The starting design is an antibody Fv, a heavy and a light variable domain, modelled against a mostly loop-lined site on a histidine triad nucleotide-binding protein from Aminiphilus. None of these binders has been made or tested; all structures and binding effects are predictions.

Target: MNEMCLFCGICRGAVAAQVIRQDEWTVSFRDINPVAPGHVLVVPRKHVPSAAQCDDPEMWGHLMCAVVETARAVGFEERGYRLVVNCGEEACQTIPHLHVHLLSGRRFSWPPG

Starting design: VH: EVQLVESGGGLVQPGGSLRLSCAASGFTYDELNMHWVRQAPGKGLEWVAYISVDVELKSYADSVKGRFTISADTSKNTAYLQMNSLRAEDTAVYYCARPGGGGIEHLELLYWGQGTLVTVSS VL: DIQMTQSPSSLSASVGDRVTITCRASQSINLLLAWYQQKPGKAPKLLIYSASRLQSGVPSRFSGSRSGTDFTLTISSLQPEDFATYYCQQSLGFTYTFGQGTKVEIK

Numbering runs sequentially along each chain, and binder residues are marked heavy or light.

Heavy N33, Y50 and S52 hydrogen-bond to the backbone of target I32, while heavy D54 forms a salt bridge with target R30. In CDR-H3, heavy I104 nestles among target F7, D31, I32 and L41, and heavy E105 hydrogen-bonds to target T94, I95 and H99. The light chain reaches target M4, L6 and V15, along with the region from E89 to P96.

## Mutant 1

Heavy G102D, heavy E105Q and light S52N together are expected to hurt badly. Previously, heavy G102 brushed target N33 and V35, light S52 grazed target E89, and heavy E105 made its hydrogen bonds. The mutant cannot be placed reliably, so its contacts are unknown. Replacing a carboxylate with an amide could upset those bonds, but any of the swaps may be responsible.

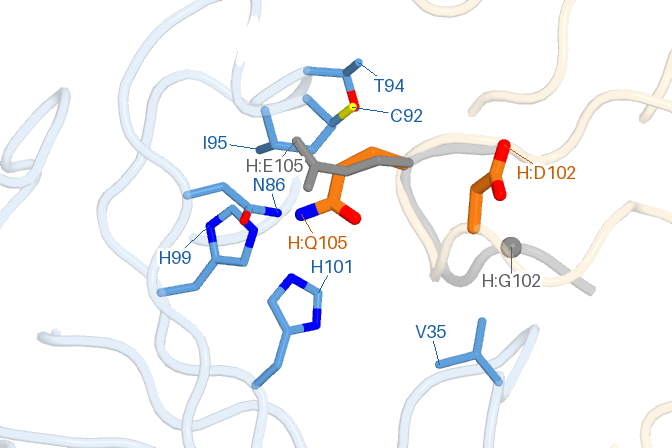
Heavy E105Q and G102D near target V35, T94, I95 and H99, with old side chains gray, new ones orange and target residues blue. These views use one predicted model apiece and draw its polar contacts as dashes; the description keeps to bonds found in a majority of the models.

## Mutant 2

Combining heavy G102A with light G93E and F94R is expected to hurt. Light F94 lay against target L6, V15 and I32, while both glycines made only glancing contact. No dependable pose emerges. New charges beside that greasy patch may be costly, though heavy A102 could also contribute.

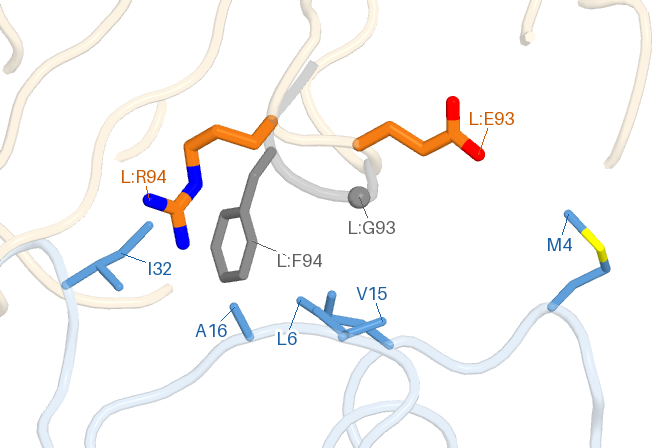
Light F94R and G93E beside target L6, V15 and I32.

## Mutant 3

Light R53F is expected to make little difference. The arginine hydrogen-bonded to the backbone of target E89 and E90; the phenylalanine rests against E89 instead, and light F94 loses touch with target V15. Those hydrogen bonds seem replaceable, and the starting design stays the best design so far.

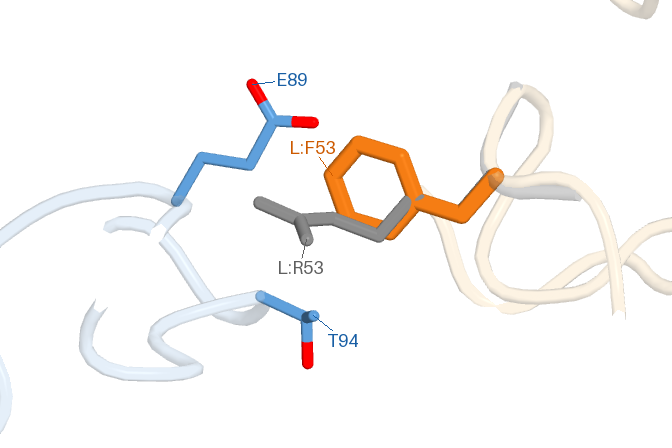
Light R53F with target E89 and T94.

## Mutant 4

Heavy E31L, heavy Y50R and light L92F are expected to help, and this becomes the best design so far. Heavy L31 meets target P34, where glutamate had no lasting contact. Heavy R50 leans on target I32 in place of the tyrosine's hydrogen bond. Light F92 covers target L6, whereas leucine only skimmed target M4.

Elsewhere, heavy G100 gains a backbone hydrogen bond to target N33, heavy N33 loses its bond to target I32, and light L31 leaves target E89 and T94. Better burial of nonpolar surface is a plausible explanation, but no swap can be credited alone.

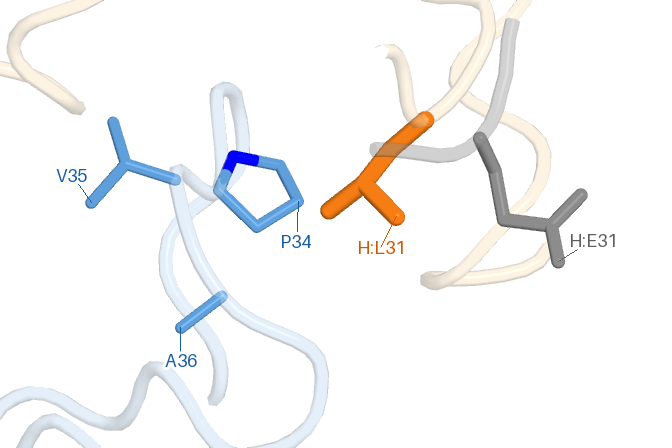
Heavy E31L next to target P34, V35 and A36.

## Mutant 5

With heavy S52L and G100N, binding is expected to suffer greatly. Heavy S52 hydrogen-bonded to the backbone of target I32, and the heavy G100 backbone to target N33. Leucine has no hydroxyl to supply the first bond, and asparagine may constrain the loop making the second. With no trustworthy pose, both explanations remain guesses.

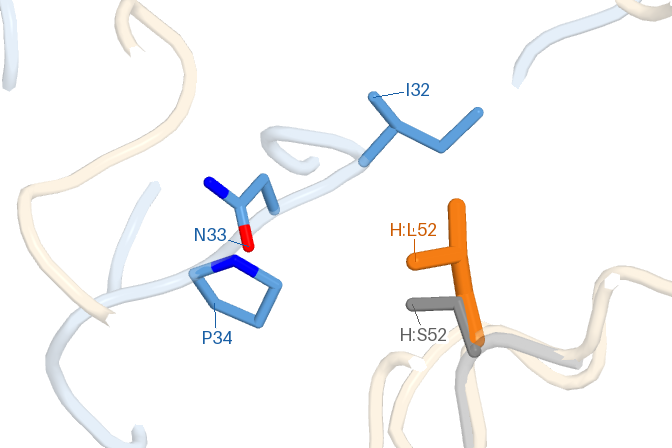
Heavy S52L by target I32, N33 and P34.

## Mutant 6

Heavy S52P, heavy G102R and light R53N are expected to hurt severely. Proline removes the serine hydroxyl that bonded to target I32, arginine adds bulk beside target V35, and asparagine cannot keep the salt bridge light R53 has by now formed with target E89. The model finds no convincing placement, and the causes cannot be separated.

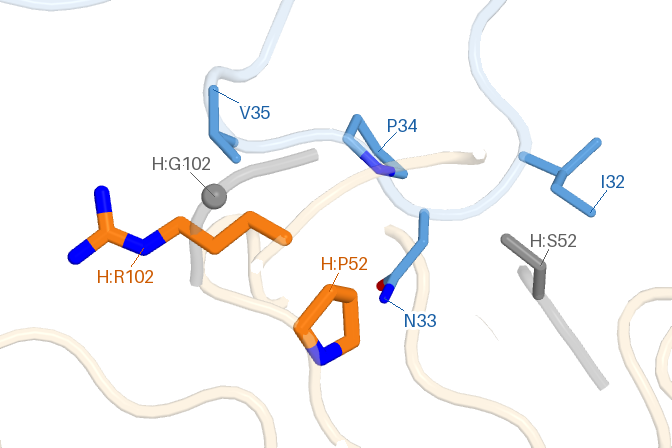
Heavy G102R and S52P along target I32 to V35.

## Mutant 7

The pair heavy G100Y and G103Q is expected to do major harm. Both glycines hydrogen-bonded to target N33 through their backbones, and the mutant's position is uncertain. Glycine permits close approaches and unusual backbone angles, so larger residues may prevent the loop from fitting here.

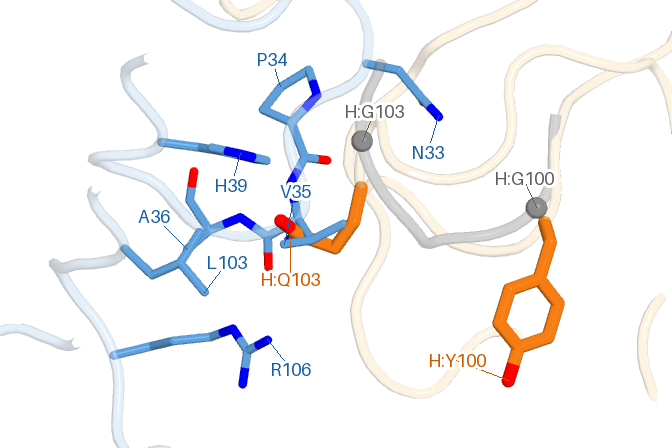
Heavy G103Q and G100Y near target N33, V35 and H39.

## Mutant 8

Heavy Y29W is expected to leave binding about the same, and is not kept. Tyrosine spread across target V35, A36, P37 and R106, while tryptophan merely brushes target P34. The contacts do not explain why so little changes; perhaps this patch contributes less than it appears to.

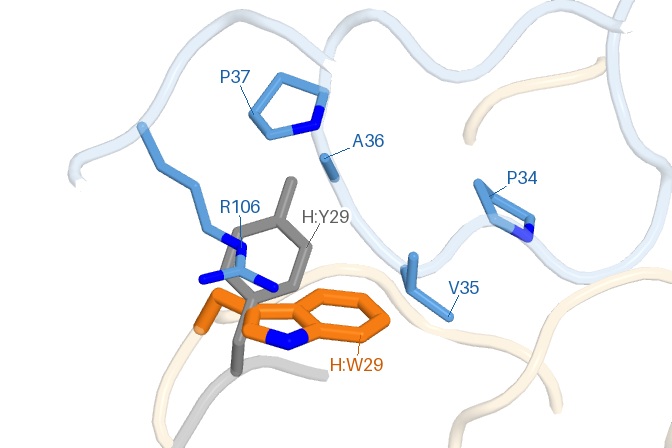
Heavy Y29W with target P34 to P37 and R106.

## Mutant 9

Little change is expected from light F94P, which is also set aside. Phenylalanine touched target V15, A16 and I32; proline holds no lasting contact, although heavy E105 gains packing against target H99. The aromatic ring appears dispensable, so its loss alone is unlikely to explain mutant 2.

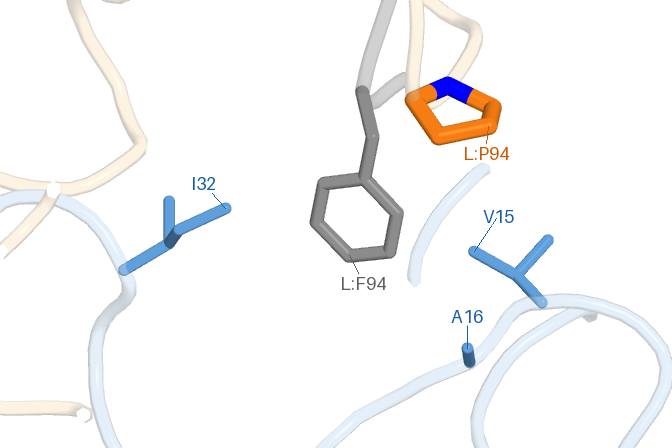
Light F94P beside target V15, A16 and I32.

## Mutant 10

Heavy G102K with light S50R is expected to hurt considerably. The original residues only grazed target V35 and T94, respectively, and the mutant has no reliable pose. Long, positive side chains may not fit in either spot. Every replacement of heavy G102 has fared poorly, but always alongside other swaps.

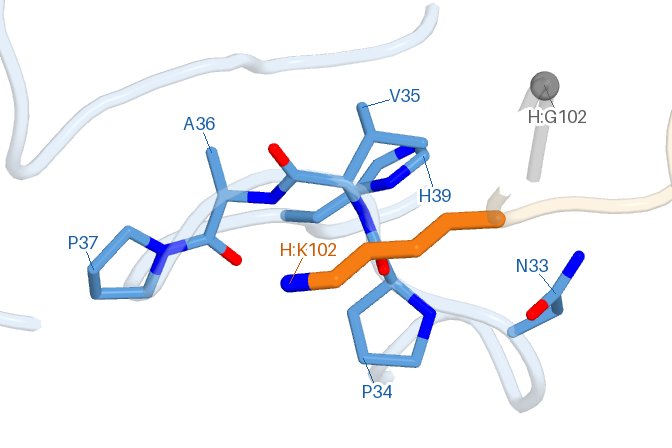
Heavy G102K near target N33 to P37 and H39.

## Mutant 11

Light N30S and F94M are expected to help greatly, giving a new best design so far. Light N30 lay against target P96; the shorter serine instead hydrogen-bonds to the backbone of target M4. Flexible light M94 keeps the phenylalanine's contact with target I32 but gives up V15 and A16.

Light L31 takes over target P96, light R53 bonds to the target Q93 backbone, and heavy E105 settles against target H101. Meanwhile, heavy G103 loses its bond to the target N33 backbone, and heavy I104 leaves target I32. The gain may reflect this broader reseating, and belongs to the pair.

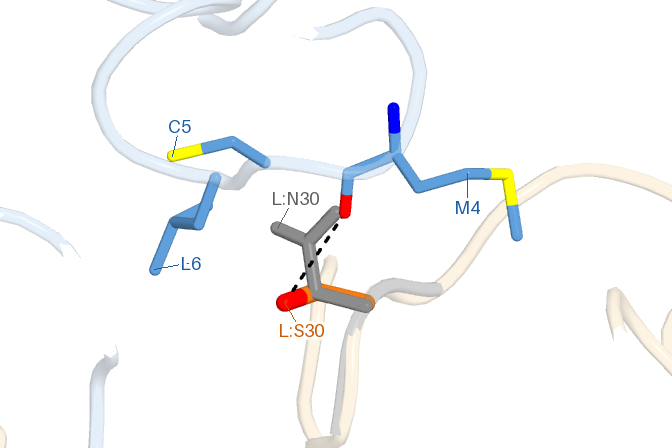
Light N30S with target M4, C5 and L6.

## Mutant 12

On its own, heavy I104T is expected to hurt sharply. Isoleucine fitted among target F7, D31, L41 and I95. Threonine keeps the F7 contact and the backbone bond to D31, and adds hydrogen bonds to D31 and the target I32 backbone, but no longer reaches L41 or I95. The new polar bonds apparently cannot repay the loss of hydrophobic filling.

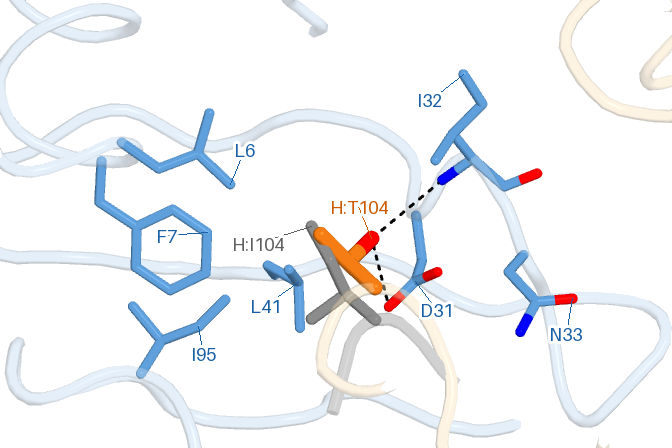
Heavy I104T among target F7, D31, I32, L41 and I95.

## Mutant 13

Light S28F, S30V and L32V are expected to be very damaging. Light F28 touches target M4 as serine did, light V30 trades the M4 hydrogen bond for contact with target C5, and the shorter light V32 loses target L6. Despite some added heavy-chain packing, heavy G100 loses its bond to target N33, and heavy E105 its bonds to target T94 and H101. Changing CDR-L1 may therefore unsettle CDR-H3 as well.

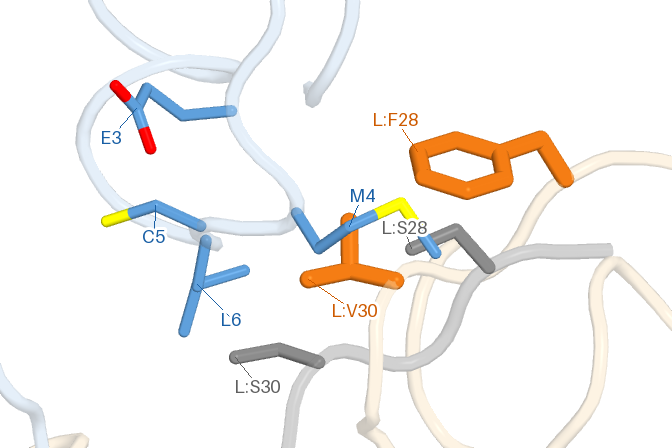
Light S30V and S28F along target E3 to L6.

## Mutant 14

Heavy G101D is expected to help and joins the best design so far. Glycine and aspartate both just graze target V35, so the contacts do not explain the gain. Aspartate might steady the loop's shape.

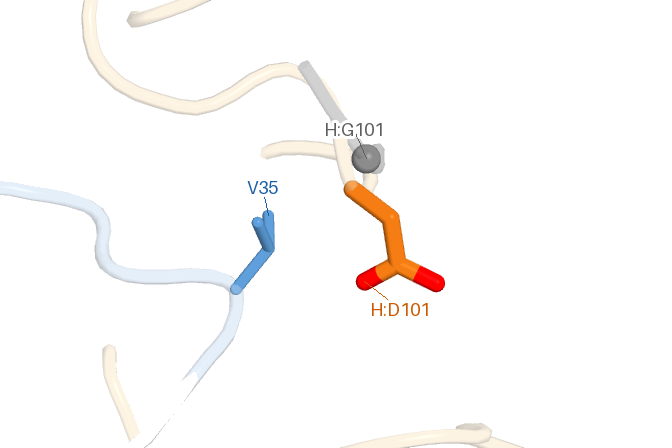
Heavy G101D beside target V35.

## Mutant 15

Together, heavy Y29W, N33T and E105Q are expected to hurt heavily. Heavy Y29 covered target P34 to P37 and R106, heavy N33 hydrogen-bonded to target N33, and heavy E105 bonded to target N86, T94, H99 and H101. No credible pose remains. Since heavy Y29W was roughly neutral earlier, suspicion falls on the other swaps, though neither is tried alone.

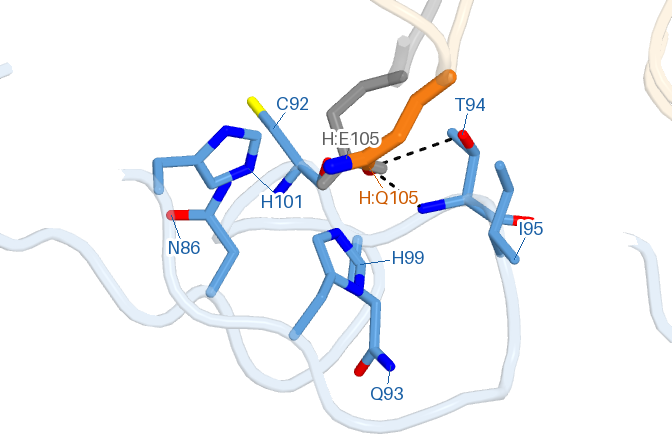
Heavy E105Q amid target N86, T94, H99 and H101.

## The resulting design

Mutant 14 is the best overall, with a confidently modelled interface and predicted binding far better than at the start. It carries heavy E31L, Y50R and G101D, and light N30S, L92F and F94M.

Final design: VH: EVQLVESGGGLVQPGGSLRLSCAASGFTYDLLNMHWVRQAPGKGLEWVARISVDVELKSYADSVKGRFTISADTSKNTAYLQMNSLRAEDTAVYYCARPGDGGIEHLELLYWGQGTLVTVSS VL: DIQMTQSPSSLSASVGDRVTITCRASQSISLLLAWYQQKPGKAPKLLIYSASRLQSGVPSRFSGSRSGTDFTLTISSLQPEDFATYYCQQSFGMTYTFGQGTKVEIK

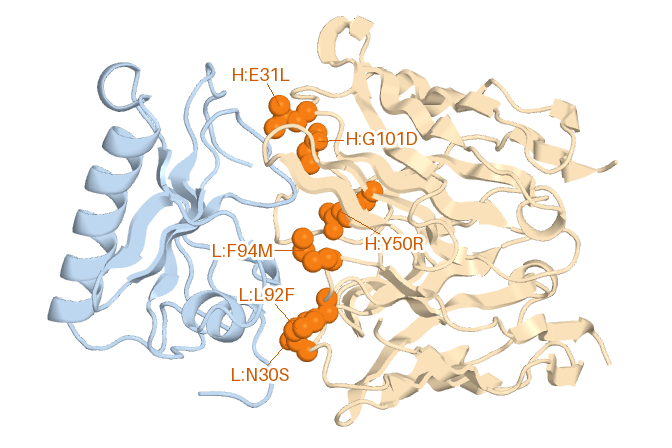
The final complex, with the target pale blue, the binder pale orange and side chains that differ from the start as orange spheres.

The predictions favor an interface centered on CDR-H3. The clearest preference is for hydrophobic isoleucine at heavy 104, filling the space by target F7, L41 and I95. Grouped swaps give weaker support for glutamate at heavy 105 facing target T94, H99 and H101, glycines at heavy 100, 102 and 103 near target N33 and V35, and serine at heavy 52 bonding to target I32. Heavy 101 does better with aspartate than glycine.

Around this core, the favored designs cover target P34 with heavy L31, target I32 with heavy R50, and target L6 with light L32 and F92, and pair a small polar residue at light 30 with methionine at light 94. Heavy 29 and light 53 and 94 each tolerate some change. The predictions argue against a smaller, polar residue at heavy 104 and, more tentatively, against neutralizing heavy E105, crowding the remaining CDR-H3 glycines, or replacing the CDR-L1 serines with hydrophobic residues while shortening light L32.